Antibody substitutions against dynein light chain Tctex-type 1

The target is dynein light chain Tctex-type 1 from Osteoglossocephalai: MEEFNSGDEVGFSPDDASNAVKECIEGVIGGVDYSQNKVNQWTASIVEHSLTQLVKQGKAFKYIVNCAIMQKSGAGLHTANSCYWDTTTDGSCTVRWENRTMYCVVSVFAVAL

The starting antibody Fv, numbered sequentially along each chain, is: VH: QVQLQESGPGLVKPSETLSLTCTVSGFSISSYHLHWVRQAPGKGLEWLGVIYYGRYDDYNTPFTSRLTISVDTSKNQFSLKLSSVTAADTAVYYCARSGVLEEVHWGQGTLVTVSS VL: EIVLTQSPDFQSVTPKEKVTITCRASQSIIDFLHWYQQKPDQSPKLLIKHASTLVSGIPSRFSGSGSGTDFTLTINSLEAEDAATYYCQQFIGLQWTFGQGTKLEIK

Here is the predicted structure of the unmutated complex.
Amino acid sequence: MEEFNSGDEVGFSPDDASNAVKECIEGVIGGVDYSQNKVNQWTASIVEHSLTQLVKQGKAFKYIVNCAIMQKSGAGLHTANSCYWDTTTDGSCTVRWENRTMYCVVSVFAVAL
Amino acid sequence: QVQLQESGPGLVKPSETLSLTCTVSGFSISSYHLHWVRQAPGKGLEWLGVIYYGRYDDYNTPFTSRLTISVDTSKNQFSLKLSSVTAADTAVYYCARSGVLEEVHWGQGTLVTVSS
Amino acid sequence: EIVLTQSPDFQSVTPKEKVTITCRASQSIIDFLHWYQQKPDQSPKLLIKHASTLVSGIPSRFSGSGSGTDFTLTINSLEAEDAATYYCQQFIGLQWTFGQGTKLEIK
């Protein structure tokens, strides 16, 4: 498979995207506890590094990445996505991650050019 | 073309506040990460802090009590203020820009000497 | 804090020889590492971005490799103008850290 594709030959791979995003989450927050002073920095880093890795996988997409971090406080965190688009060319994935002190949810949407 | 240029006094007295401005062109400062980095004579590079998306800041831990980074979007400038300086703060100060999938761009640097 | 340790601190080398500089991170930084060249009285110059991508306008004798914690900058045939100090820099968080530097001199 070529490093860069023009869209029609290779579709979005949810598994490859999920793995790249998980790696980015671990790299940024894998070793830390929730900190109010740092959470804006962490969400920005996770989104931006995820975008970087996704573009490396396939530049034939417009990407939207959303990252939410929530401190664990006994409340649950629930998310949902719904898309009206071309299911044969467009794709998405959601990575749900947690440690002792926080949840992190990253959603990726890839829309073919 | 992307350009960054530091400006400010080259000499600052101990205990005073070091104040520097980075003037930028070729991009909107609210869309990027804007950093200050310094280098003491003969020493390595030391990251001081960042301001990004025009409002969010973060500082290297030793500087959290003395350092403020701010922006003036109308002038395409961002600034550094470092209070209570000592001779240890003598360094070349650089501003730099980073962003998603963007190369890092550096200013030329400006030497600030802290001396009586 | 993520610590970057470069090796060697200093190297005196003969033109046309191959030079290898290493950078080790205290925890995985994936490939979020840059390499810089700095000559006296100049700002750092970006050579390699994201561990292995050569910056436009940089000579092809420079290359970078590695991921995770172990990274290498290679100069395949050293030129006299390559005498400089080289730094690695991590950017996996918005807080940057730099290696301590590697000074190359020409014999």
């Amino acid at each position: 498979m070529e490093e860069f594709n023009s869209g029609d030959e290779v579709g979005f791979s949810p598994d490859d995207a999920s793995n790249a995003v998980k790696e980015c989450i671990e790299g940024v927050i894998g070793g830390v506890d929730y900190s109010q002073n740092k959470v804006n920095q962490w969400t920005a880093s996770i989104v931006e590094h995820s975008l970087t890795q996704l573009v490396k996988q396939g530049k034939a997409f417009k990407y939207i990445v959303n990252c939410a971090i929530m401190q664990k406080s006994g409340a649950g965190l629930h998310t949902a996505n719904s898309c009206y688009w071309d299911t044969t060319t467009d794709g998405s994935c959601t990575v749900r991650w947690e440690n002792r002190t926080m949840y992190c949810v990253v959603s990726v949407f890839a829309v073919a050019l | 073309q992307v350009q960054l240029q530091e400006s400010g006094p080259g000499l600052v007295k101990p205990s005073e506040t070091l104040s520097l401005t980075c003037t930028v062109s070729g991009f909107s400062i609210s869309s990027y990460h804007l950093h200050w980095v310094r280098q003491a004579p003969g020493k390595g590079l030391e990251w001081l802090g960042v301001i990004y998306y025009g409002r969010y800041d973060d500082y290297n831990t030793p500087f959290t009590s003395r350092l403020t980074i701010s922006v003036d979007t109308s002038k395409n400038q961002f600034s550094l203020k470092l209070s209570s300086v000592t001779a240890a703060d003598t360094a070349v100060y650089y501003c730099a820009r980073s962003g998603v999938l963007e190369e890092v761009h550096w200013g030329q640097g400006t030497l600030v000497t802290v001396s009586s | 804090e993520i610590v970057l340790t470069q090796s060697p601190d200093f190297q005196s080398v003969t033109p046309k020889e191959k030079v290898t500089i290493t950078c080790r991170a205290s925890q995985s930084i994936i490939d979020f590492l840059h390499w810089y060249q700095q000559k006296p009285d100049q700002s750092p110059k970006l050579l390699i971005k994201h561990a292995s991508t050569l910056v436009s306008g940089i000579p092809s004798r420079f290359s970078g490799s590695g991921s995770g914690t172990d990274f290498t900058l290679t100069i395949n045939s050293l030129e006299a103008e390559d005498a400089a100090t080289y730094y690695c820099q991590q950017f996996i968080g918005l807080q940057w850290t730099f290696g301590q530097g590697t000074k190359l001199e020409i014999k």

All structures and changes in binding described here are computed predictions, untested by measurement.

What happens when VH Y53F, VH L101K and VL I30L are made in the starting design, the first template? The mutant is predicted to bind much more weakly and is dropped. In the template, VH Y53 (CDR-H2) hydrogen-bonds to target E48, VH L101 (CDR-H3) rests against target T52 and V55, and VL I30 (CDR-L1) meets target E23 and C24. The mutant cannot be placed reliably, but putting a charge against nonpolar target V55 is one plausible cost.

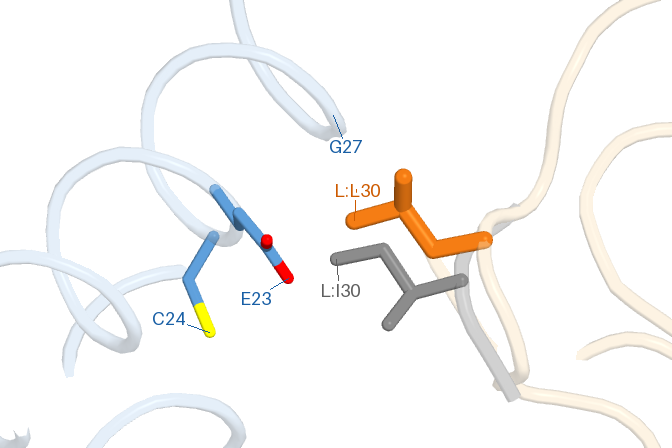
VL I30L is shown with the old side chain in gray, the new in orange, and target E23, C24 and G27 in blue. These views use one predicted model apiece and draw its polar contacts as dashes; a bond that most other predictions lack is treated as absent in the text.

How does a mutant with VH Y56F, VL T53E and VL G93K fare? It comes out ahead in the prediction and becomes the template. Without its hydroxyl, the VH 56 ring (CDR-H2) extends its contact from target N40 to Q41 and A44. Both VL positions previously lacked a steady partner. Now VL E53 (CDR-L2) forms a salt bridge with target K56, and VL K93 (CDR-L3) hydrogen-bonds to the backbone of target V28. Any of the three could contribute.

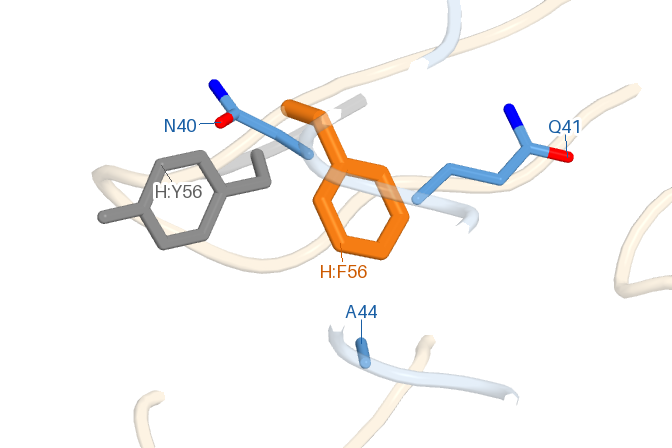
VH Y56F is shown with target N40, Q41 and A44.

What do VH R55Q and VL F32H do together? They are predicted to impair binding greatly. VH 55 (CDR-H2) loses a backbone hydrogen bond to target N40. VL F32 (CDR-L1) lies against target C24, H49 and Q53, whereas histidine reaches only H49, suggesting that a smaller, more polar ring covers this patch poorly.

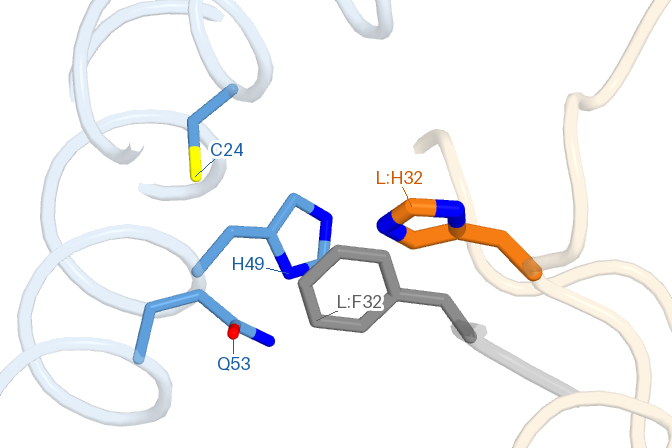
VL F32H is shown with target C24, H49 and Q53.

What if VL F32H is paired with VH F56H? This mutant is expected to be a much weaker binder, and its position on the target is uncertain. Both phenylalanines lie across target helices in the template, so losing their nonpolar surface is a likely cause.

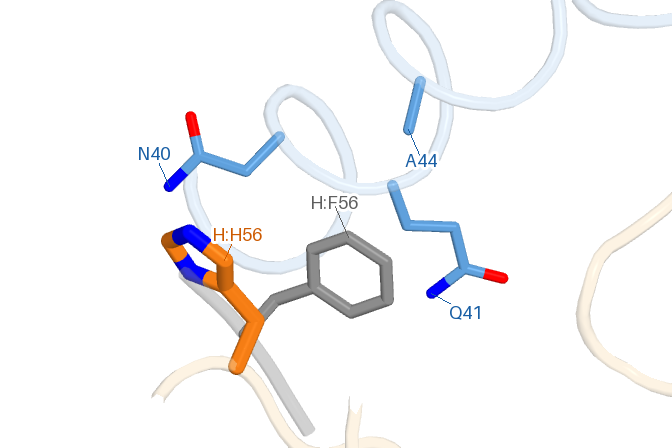
VH F56H is laid onto the template's pose beside target N40, Q41 and A44.

How do VH R55T and VL K93R compare with the template? Predicted binding is about the same, so the template stays. VL R93 keeps the bond to the target V28 backbone and adds others to those of G27 and G30. Meanwhile, VH 55 loses its bond to target N40, and VL H50 and E53 lose contact with target K56. The gains and losses may cancel.

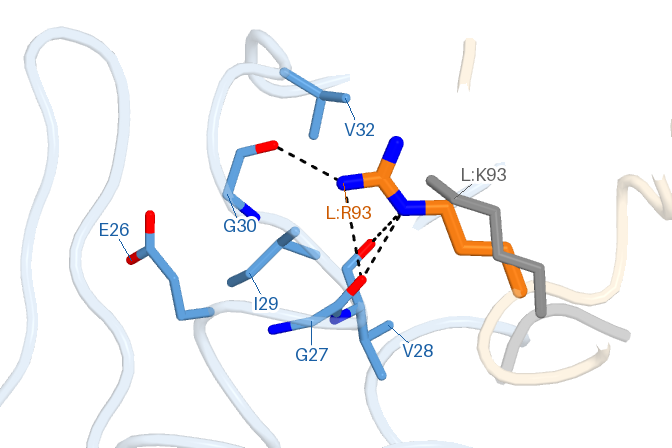
VL K93R is shown with target residues including G27, V28 and G30.

What follows from VH F56L, VH E102N and VL D31Q? The mutant comes out behind in the prediction. VH L56 retains only target Q41 of the ring's partners. VL Q31 (CDR-L1) still hydrogen-bonds to target Q53 but, being neutral, loses the salt bridge to K56. These losses seem to outweigh the gains, which include VH N102 (CDR-H3) bonding to target T52 as well as H49.

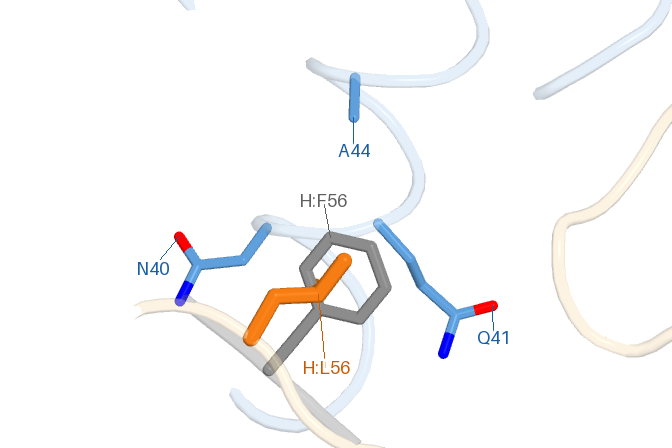
VH F56L is shown with target N40, Q41 and A44.

What is the effect of VH H33Y, S98G and G99R? The prediction is essentially unchanged, and none is kept. VH 33 (CDR-H1) still touches target E48 but loses its hydrogen bond. In CDR-H3, VH R99 gains a salt bridge to that glutamate, while VH 98 has no steady contact before or after. Lost contacts between VL and target K56 and Q41 may help offset the new bridge.

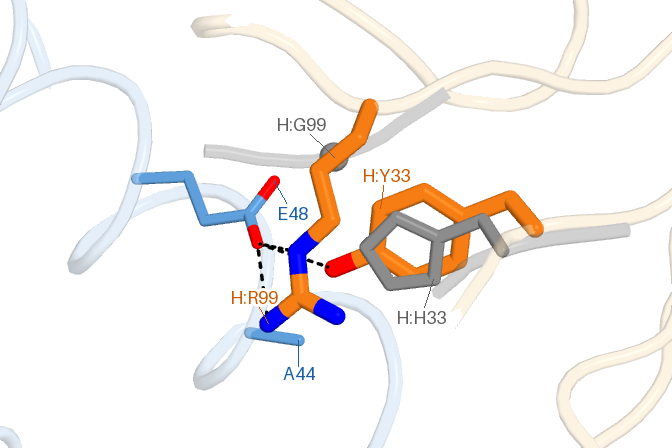
VH H33Y and G99R are shown with target A44 and E48.

Where does a mutant with VH D58T and VL I92N stand? It falls far behind in the prediction. VH D58 (CDR-H2) forms a salt bridge with target K38 and a hydrogen bond with Q41, while threonine merely touches Q41. VL I92 (CDR-L3) sits against target G27 and bonds through its backbone to H49. Asparagine instead bonds to the target G27 backbone and leans on H49. Lost charge pairing and lost nonpolar contact may both matter.

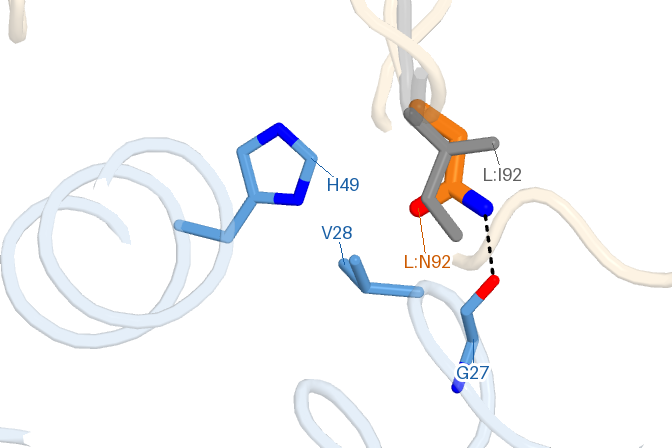
VL I92N is shown with target G27, V28 and H49.

What about VL I30V with VL I92G? Much weaker binding is predicted, with no dependable model of the complex. Both substitutions remove nonpolar bulk that meets target E23 or G27 in the template, and glycine may also loosen CDR-L3.

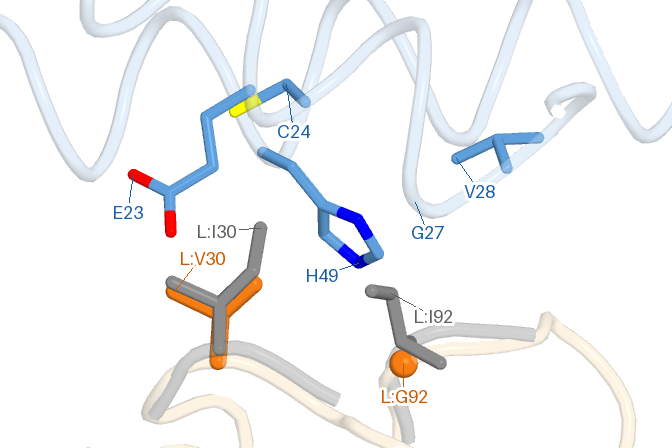
VL I92G and I30V are shown with target residues including E23, G27 and H49.

How does the template respond to VL I30N, F32Q and H50N? The mutant is expected to be a far weaker binder. Its contacts cannot be assigned with confidence. Polar amides probably substitute poorly for the isoleucine and the two rings, including VL H50 (CDR-L2), which lies against target T52 and K56 in the template.

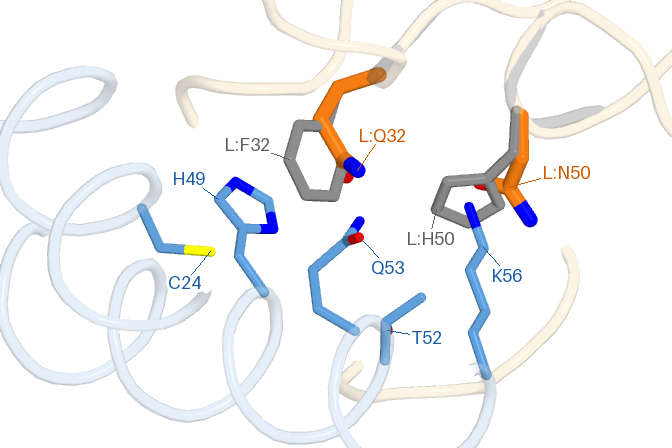
VL F32Q and H50N are laid onto the template's pose beside target C24, H49, T52, Q53 and K56.

What comes of VH H33F with VL I92L? The mutant is predicted to bind more tightly and becomes the template. VH F33 gives up the hydrogen bond to target E48 but covers both A44 and E48. VL L92 preserves isoleucine's contacts, and VH E102 settles against target T52. Broader packing may explain the gain, though neither substitution is tested alone.

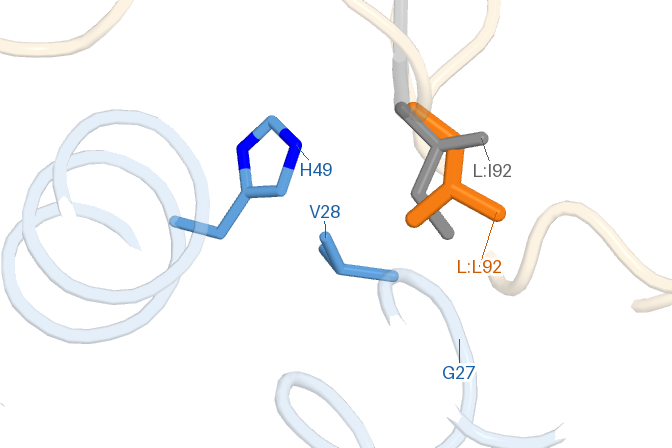
VL I92L is shown with target G27, V28 and H49.

What do VL L92R and K93N do to this template? They are predicted to impair binding severely. VL R92 keeps leucine's contacts and even adds a bond to the target G27 backbone, but VL N93 loses the bond to target V28. VL I30 also leaves target E23, and VL D31 loses its bond to target Q53, so the pair may disturb neighboring CDR-L1.

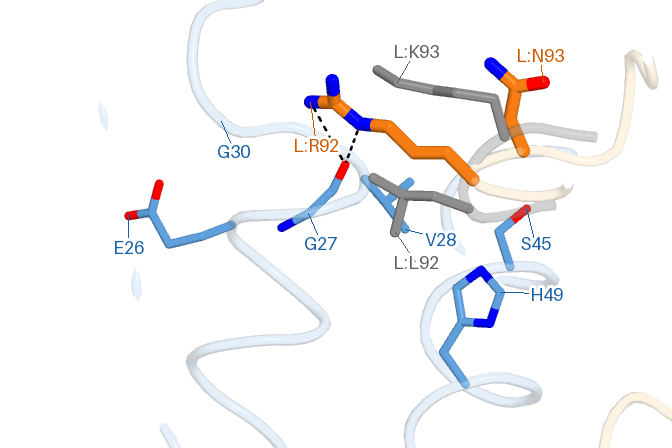
VL L92R and K93N are shown with target residues including G27, V28 and H49.

How do VH D58I and V100I fare? The mutant is predicted to bind more weakly. Like threonine earlier, VH I58 touches target Q41 but loses both the hydrogen bond to it and the K38 salt bridge. VH 100 (CDR-H3) loses its backbone hydrogen bond to target E48, perhaps because the larger side chain shifts the loop.

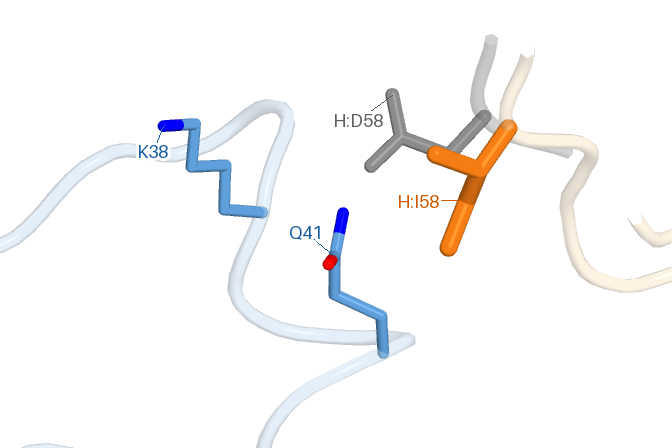
VH D58I is shown with target K38 and Q41.

What results from VH V100N with VL L92Q? This mutant comes out behind in the prediction. Both positions keep their contacts, with target E48 and with target G27 and H49 respectively, so those do not explain the result. VH E102 loses some contact with target H49 and T52, and partly burying two amides may carry a cost.

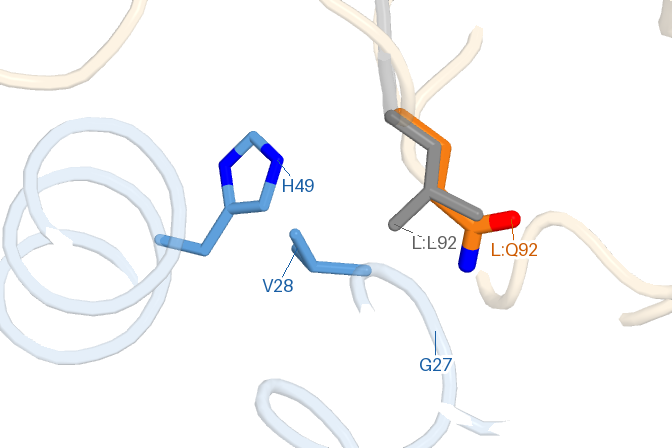
VL L92Q is shown with target G27, V28 and H49.

What happens with VH G99K and V100A? The pair is predicted to improve binding and is kept. VH A100 retains the backbone bond to target E48 and now also nestles against it, possibly because a small side chain allows a closer approach. VH K99, like glycine, only grazes target E48, though its charge may help at a distance. VH D58 and L101 gain packing with target Q41 and T52 respectively. VH E102 loses its contacts with target H49 and T52, suggesting that they are dispensable.

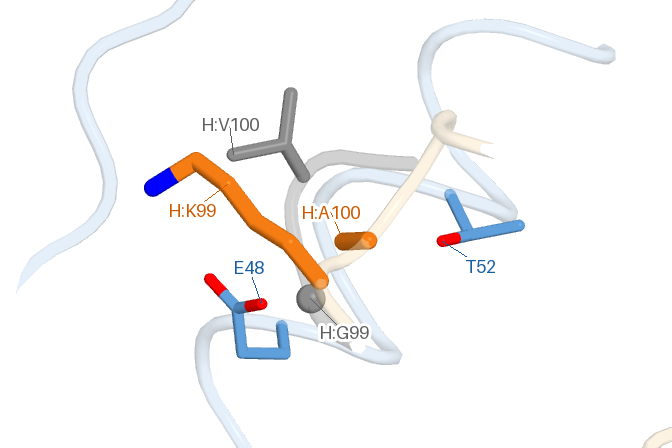
VH V100A and G99K are shown with target E48 and T52.

This last mutant is the best design overall and is expected to be a much stronger binder than the start. It carries VH H33F, Y56F, G99K and V100A with VL T53E, I92L and G93K: VH: QVQLQESGPGLVKPSETLSLTCTVSGFSISSYFLHWVRQAPGKGLEWLGVIYYGRFDDYNTPFTSRLTISVDTSKNQFSLKLSSVTAADTAVYYCARSKALEEVHWGQGTLVTVSS VL: EIVLTQSPDFQSVTPKEKVTITCRASQSIIDFLHWYQQKPDQSPKLLIKHASELVSGIPSRFSGSGSGTDFTLTINSLEAEDAATYYCQQFLKLQWTFGQGTKLEIK

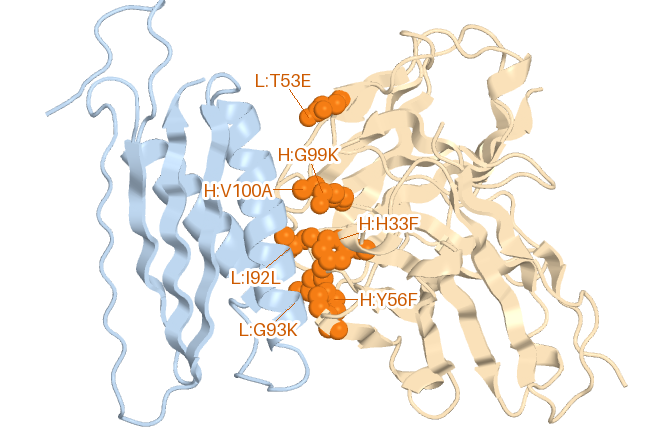
The final complex is shown with the target in pale blue, the binder in pale orange, and side chains that differ from the start as orange spheres.

Against this target, the predictions favor nonpolar side chains lying on the helices. These are phenylalanine at VH 33 against target A44 and E48, at VH 56 against target N40, Q41 and A44, and at VL 32 against target C24, H49, T52 and Q53. Leucine suits VH 101 against target T52 and V55 and VL 92 against target G27, while isoleucine suits VL 30 beside target E23.

They also favor aspartates at VH 58 and VL 31, paired with target K38 and K56, and backbone hydrogen bonds from VL 91 and 92 to target H49 and from a small VH 100 to target E48. Lysines at VH 99 and VL 93 and glutamate at VL 53 accompany predicted gains, but none is among the final model's main contacts.

The predictions disfavor neutralizing the two aspartates, shrinking or replacing the rings at VL 32 and VH 56, putting a charge at VH 101, or placing glycine or a polar residue at VL 92. Extra hydrogen bonds alone do not reliably improve predicted binding. Because every mutant combines substitutions, each preference at a single position remains an inference.